Interviewer: The target is an HD domain-containing protein from unclassified Caudoviricetes: MIRDITKPYRNKKIGHYIRSGDISCCITGSNHNVVNHHLIGHGYSAIGTKVDDWAQMALTHDLHQELHGKGWKAFEDKYGRTQKSMVAETMGLLHAMDVIDLNIIDLEHGTPDWLVEEMEKLTHD

The starting nanobody is: QWQLVESGGGLVQAGGSLRLSCTASGFAVGDTNMGWYRQTAGNEREWVAFIQPTGVLNYADSVKGRFTISRDNAKNTVYLQMNSLKPEDTAVYYCATLDVRRREFTMYWGQGTPVTVSS

Designer: All structures and outcomes here are model predictions, so experiments might show something different.

Interviewer: Numbering each chain sequentially, the binder's D31 sits in CDR1 and grazes target L122 and D125. Does D31S undermine what the starting design does well?

Designer: No, it is predicted to keep pace. Serine only brushes target residues L122 through D125, so probably neither side chain contributes much. D31 stays.

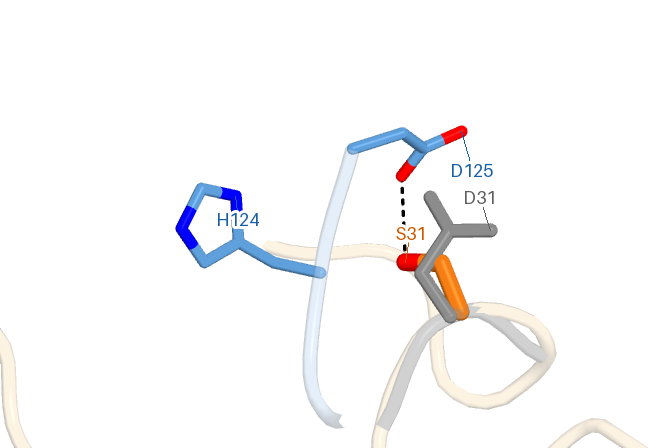
D31S near target H124 and D125, with the old binder overlaid on the new pose, the old side chain gray, the new one orange and target residues blue. Throughout, dashed lines are the polar contacts of just the one model drawn; the text goes by what most predictions agree on, which may be fewer bonds.

Interviewer: D99, in CDR3, has no stable contact with the target. Would D99R be worth keeping?

Designer: Yes, predicted binding improves, and it carries forward. R99 forms a salt bridge with target D125. The binder's R103 also gains a hydrogen bond to target T111, while its V100 and F105 lose contact with target V116. Offering a positive charge to the target's acidic end likely explains the gain.

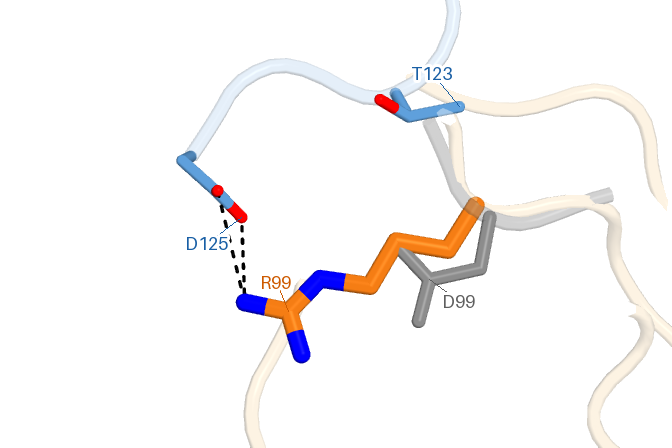
D99R with target T123 and D125.

Interviewer: That R103, in CDR3, also forms salt bridges with target D106 and D113 and rests against V116. How does R103K compare with the best design so far?

Designer: It probably underperforms, so arginine stays. Lysine keeps the salt bridges, the V116 contact and a hydrogen bond to the backbone of target T111, but loses the bond to its side chain. Arginine's broader, branched tip seems to provide hydrogen bonding that charge alone cannot replace.

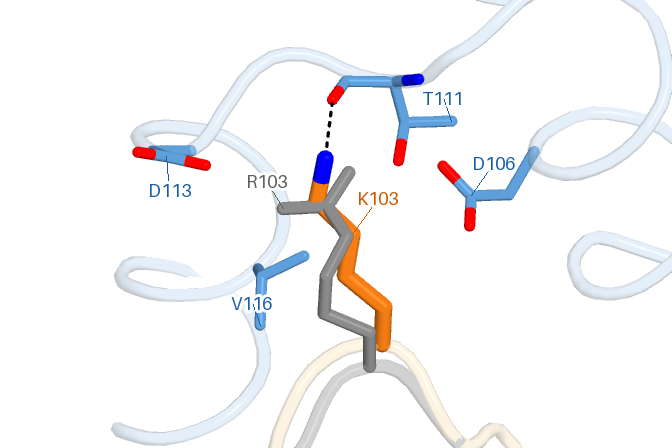
R103K with target D106, T111, D113 and V116.

Interviewer: L98, in CDR3, lies against target G92 and H95. What's the binding outcome of L98I?

Designer: A predicted reduction, so leucine stays. Isoleucine keeps H95 but loses G92. Binder F50 also loses target M97, although binder K64 gains a salt bridge with target D22. Branching closer to the backbone may fit this target helix less well.

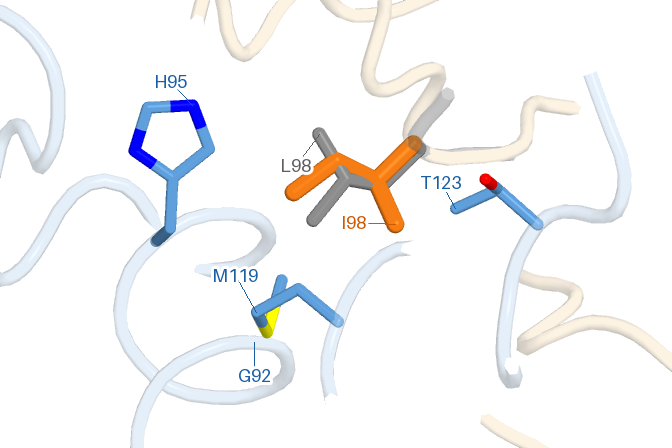
L98I with target G92, H95, M119 and T123.

Interviewer: R102, in CDR3, only skims target E120. How does predicted affinity change with R102Y?

Designer: Predicted affinity holds steady, and R102 stays. Tyrosine makes similarly faint contact with E120, suggesting a peripheral position.

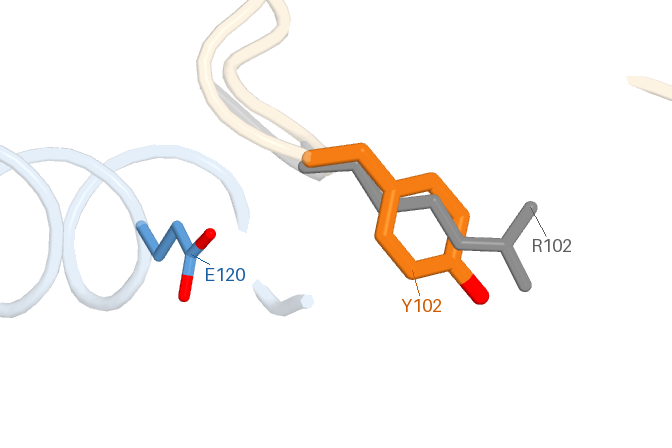
R102Y with target E120.

Interviewer: F105, in CDR3, nestles against target H95, L102, N103 and M119, and its backbone hydrogen-bonds to H95 and N103. Does F105P undermine that?

Designer: Yes, predicted binding is far worse, so F105 stays. The mutant cannot be placed reliably on the target, leaving its contacts unknown. Proline removes both the aromatic ring and the backbone amide hydrogen, and it constrains the loop; any of these could contribute.

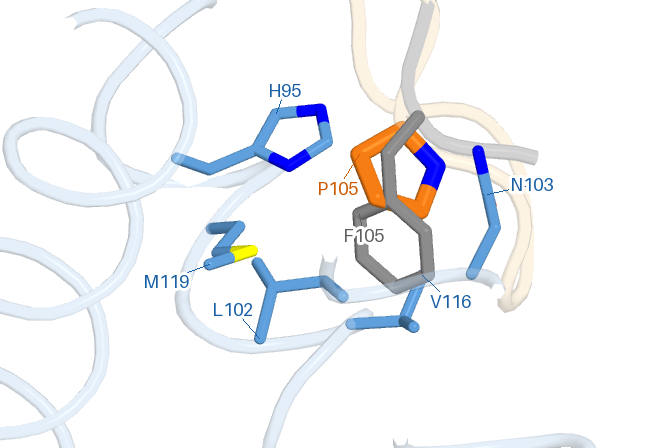
F105P with target H95, L102, N103, V116 and M119.

Interviewer: Back at binder R102, with its faint contact to target E120, would R102H be worth adopting?

Designer: Not especially; modelled binding barely changes. Histidine, like tyrosine, hardly reaches E120, so a positive charge here appears dispensable. R102 remains.

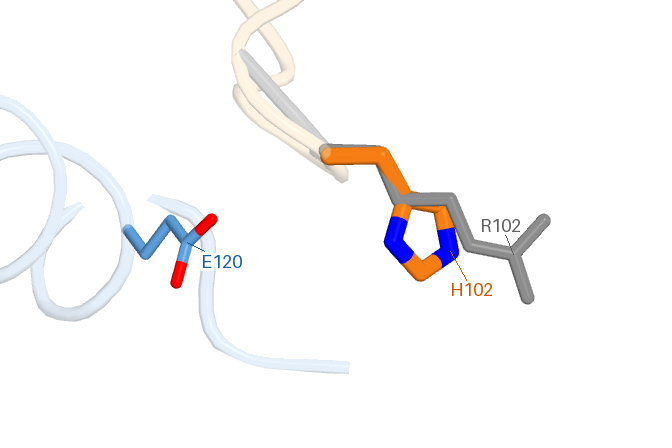
R102H with target E120.

Interviewer: E104, in CDR3, brushes target N103. Evaluate E104Q against the best design so far.

Designer: It probably matches it, and E104 stays. Glutamine contacts N103 just as lightly, suggesting the charge matters little. Binder R101 gains contact with target D125, without evident benefit.

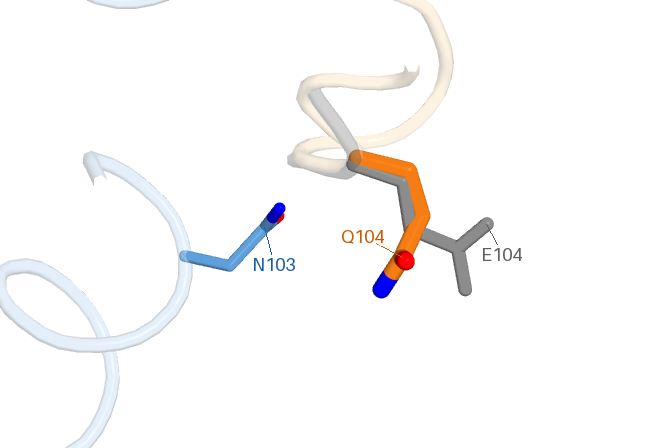
E104Q with target N103.

Interviewer: T32, in CDR1, leans on target T123. What comes of T32N?

Designer: A large predicted improvement, so it joins D99R in the best design so far. Asparagine hydrogen-bonds to the backbone of target H124. The binder's framework residue W2 also gains contact with H124 and a hydrogen bond to target D125. The amide reaches farther than threonine's hydroxyl, which may help secure the target's C-terminal tail.

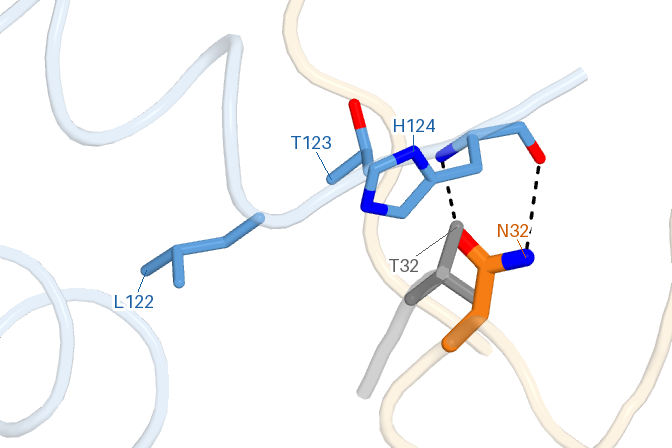
T32N with target L122, T123 and H124.

Interviewer: Binder D31 now rests against target H124. What does D31S do to predicted affinity in this setting?

Designer: Predicted affinity is about the same, so D31 stays. Serine keeps the H124 contact, which apparently needs no negative charge.

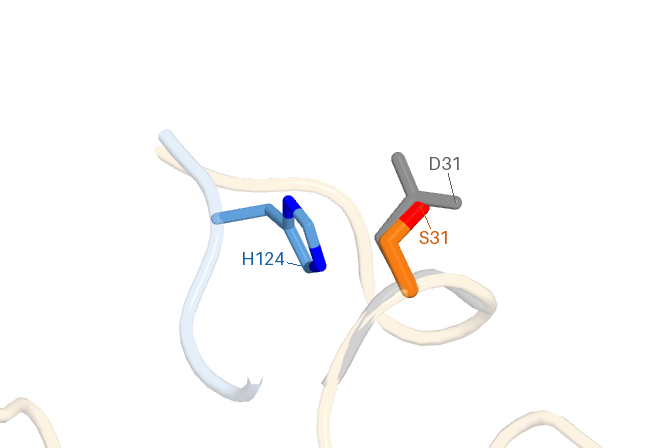
D31S with target H124.

Interviewer: N33, in CDR1, scarcely reaches target L93. Does N33L undermine the best design so far?

Designer: No, it is predicted to build on it, and it carries forward. Leucine settles against L93, plausibly because a nonpolar side chain suits this hydrophobic helix face. Binder N32 gains contact with target T123, and binder W47 and Q52 gain hydrogen bonds to target Y17 and the E89 backbone, respectively. Binder E44 no longer sits near the like charge of target D98. These shifts may help too, though binder W2 and Y37 lose their packing against target H124 and A96.

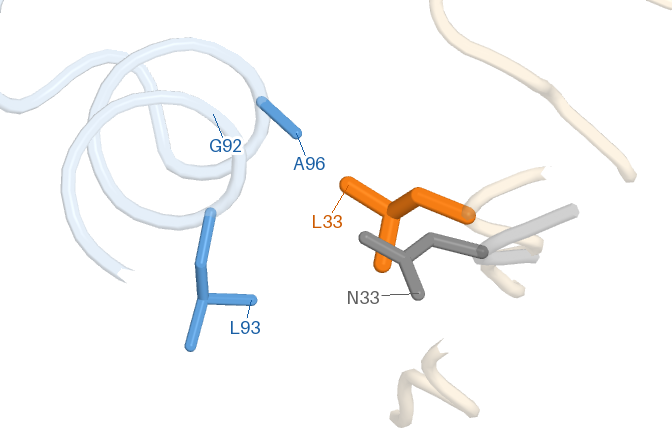
N33L with target G92, L93 and A96.

Interviewer: A28, in CDR1, grazes target H124. Would A28Y be worth keeping?

Designer: Not especially; computed binding hardly moves, and A28 stays. Tyrosine still only grazes H124, so the extra bulk seems to find nothing to grip.

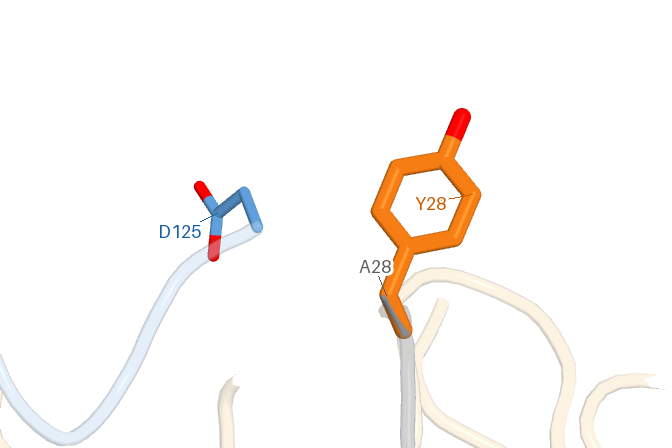
A28Y with target D125.

Interviewer: Binder D31 still lies against target H124. How does D31N compare with the best design so far?

Designer: It probably matches it, so D31 remains. Asparagine keeps H124, hydrogen-bonds to the backbone of target D125 and makes a backbone-to-backbone hydrogen bond with target T123. Binder F27 also meets D125. These added contacts don't explain the unchanged result.

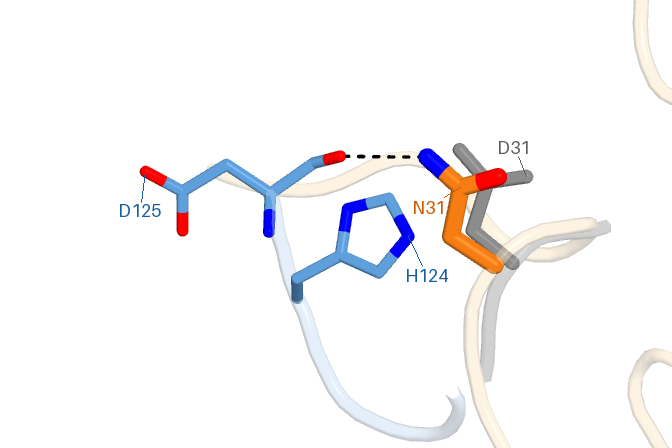
D31N with target H124 and D125.

Interviewer: And what's the outcome of D31T, at that same contact with target H124?

Designer: No meaningful predicted shift, so it is left out. Threonine also rests against H124, which seems to accept various small polar neighbours.

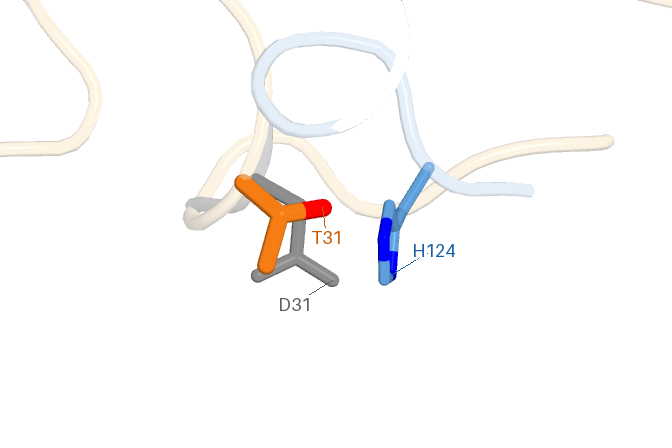
D31T with target H124.

Interviewer: R101, in CDR3, lightly contacts target E120 and D125. Describe the effect of R101V.

Designer: Predicted affinity holds steady, and R101 stays. Valine has no lasting target contact, implying that arginine gains little from those nearby acids.

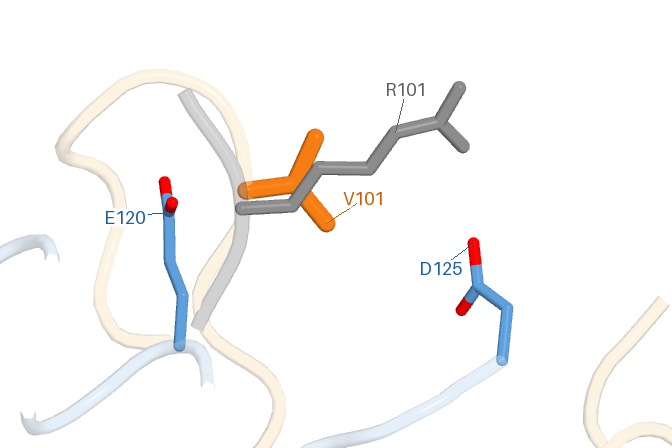
R101V with target E120 and D125.

Interviewer: Does R101N, replacing the same arginine beside target E120 and D125, undermine anything?

Designer: No, it is expected to keep pace, and R101 remains. Asparagine just skims E120, again suggesting a position that contributes little.

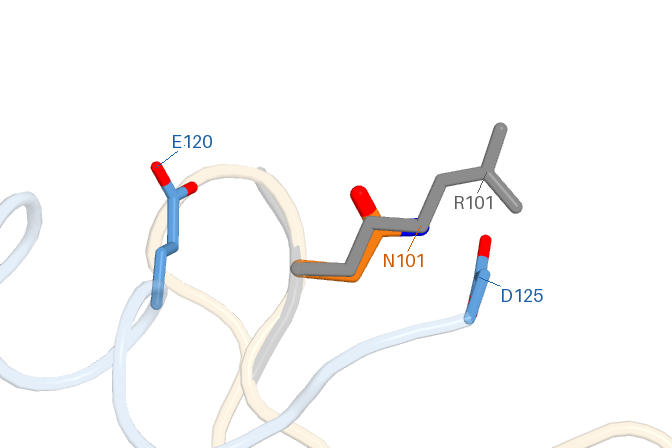
R101N with target E120 and D125.

Interviewer: Which design is best overall?

Designer: The D99R/T32N/N33L mutant, predicted to bind far better than the start, with a confidently modelled interface: QWQLVESGGGLVQAGGSLRLSCTASGFAVGDNLMGWYRQTAGNEREWVAFIQPTGVLNYADSVKGRFTISRDNAKNTVYLQMNSLKPEDTAVYYCATLRVRRREFTMYWGQGTPVTVSS

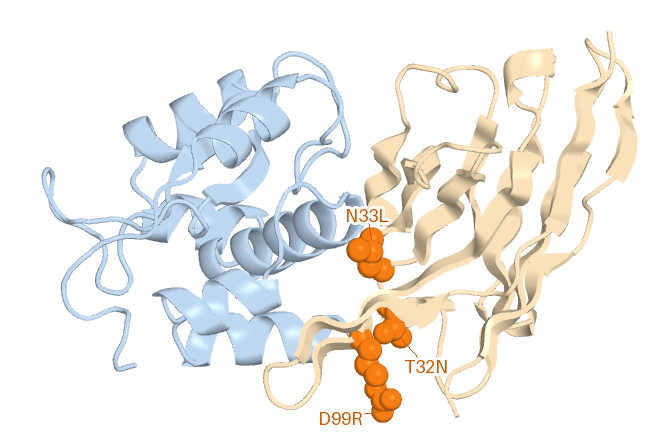
The whole final complex, with the target pale blue, the binder pale orange and the D99R/T32N/N33L side chains as orange spheres.

Interviewer: What does this target want from a binder?

Designer: The predictions favor holding the target's tail with binder N32, whose amide can bond to the H124 backbone, and binder R99, whose charge complements D125. Along the target helix bearing G92, L93 and H95, they favor leucines at binder positions 33 and 98. In CDR3, they favor F105 against target H95, L102, N103 and M119, and R103 linking target D106, T111 and D113. Framework and CDR2 residues such as W47, F50, Q52 and N58 also make contacts, but no mutation tests them.

The predictions argue against proline at binder position 105, and even against the conservative mutations L98I and R103K. Binder positions 28, 31, 101, 102 and 104 tolerate the mutations tried without benefiting, so extra bulk or extra contacts there need not improve predicted binding.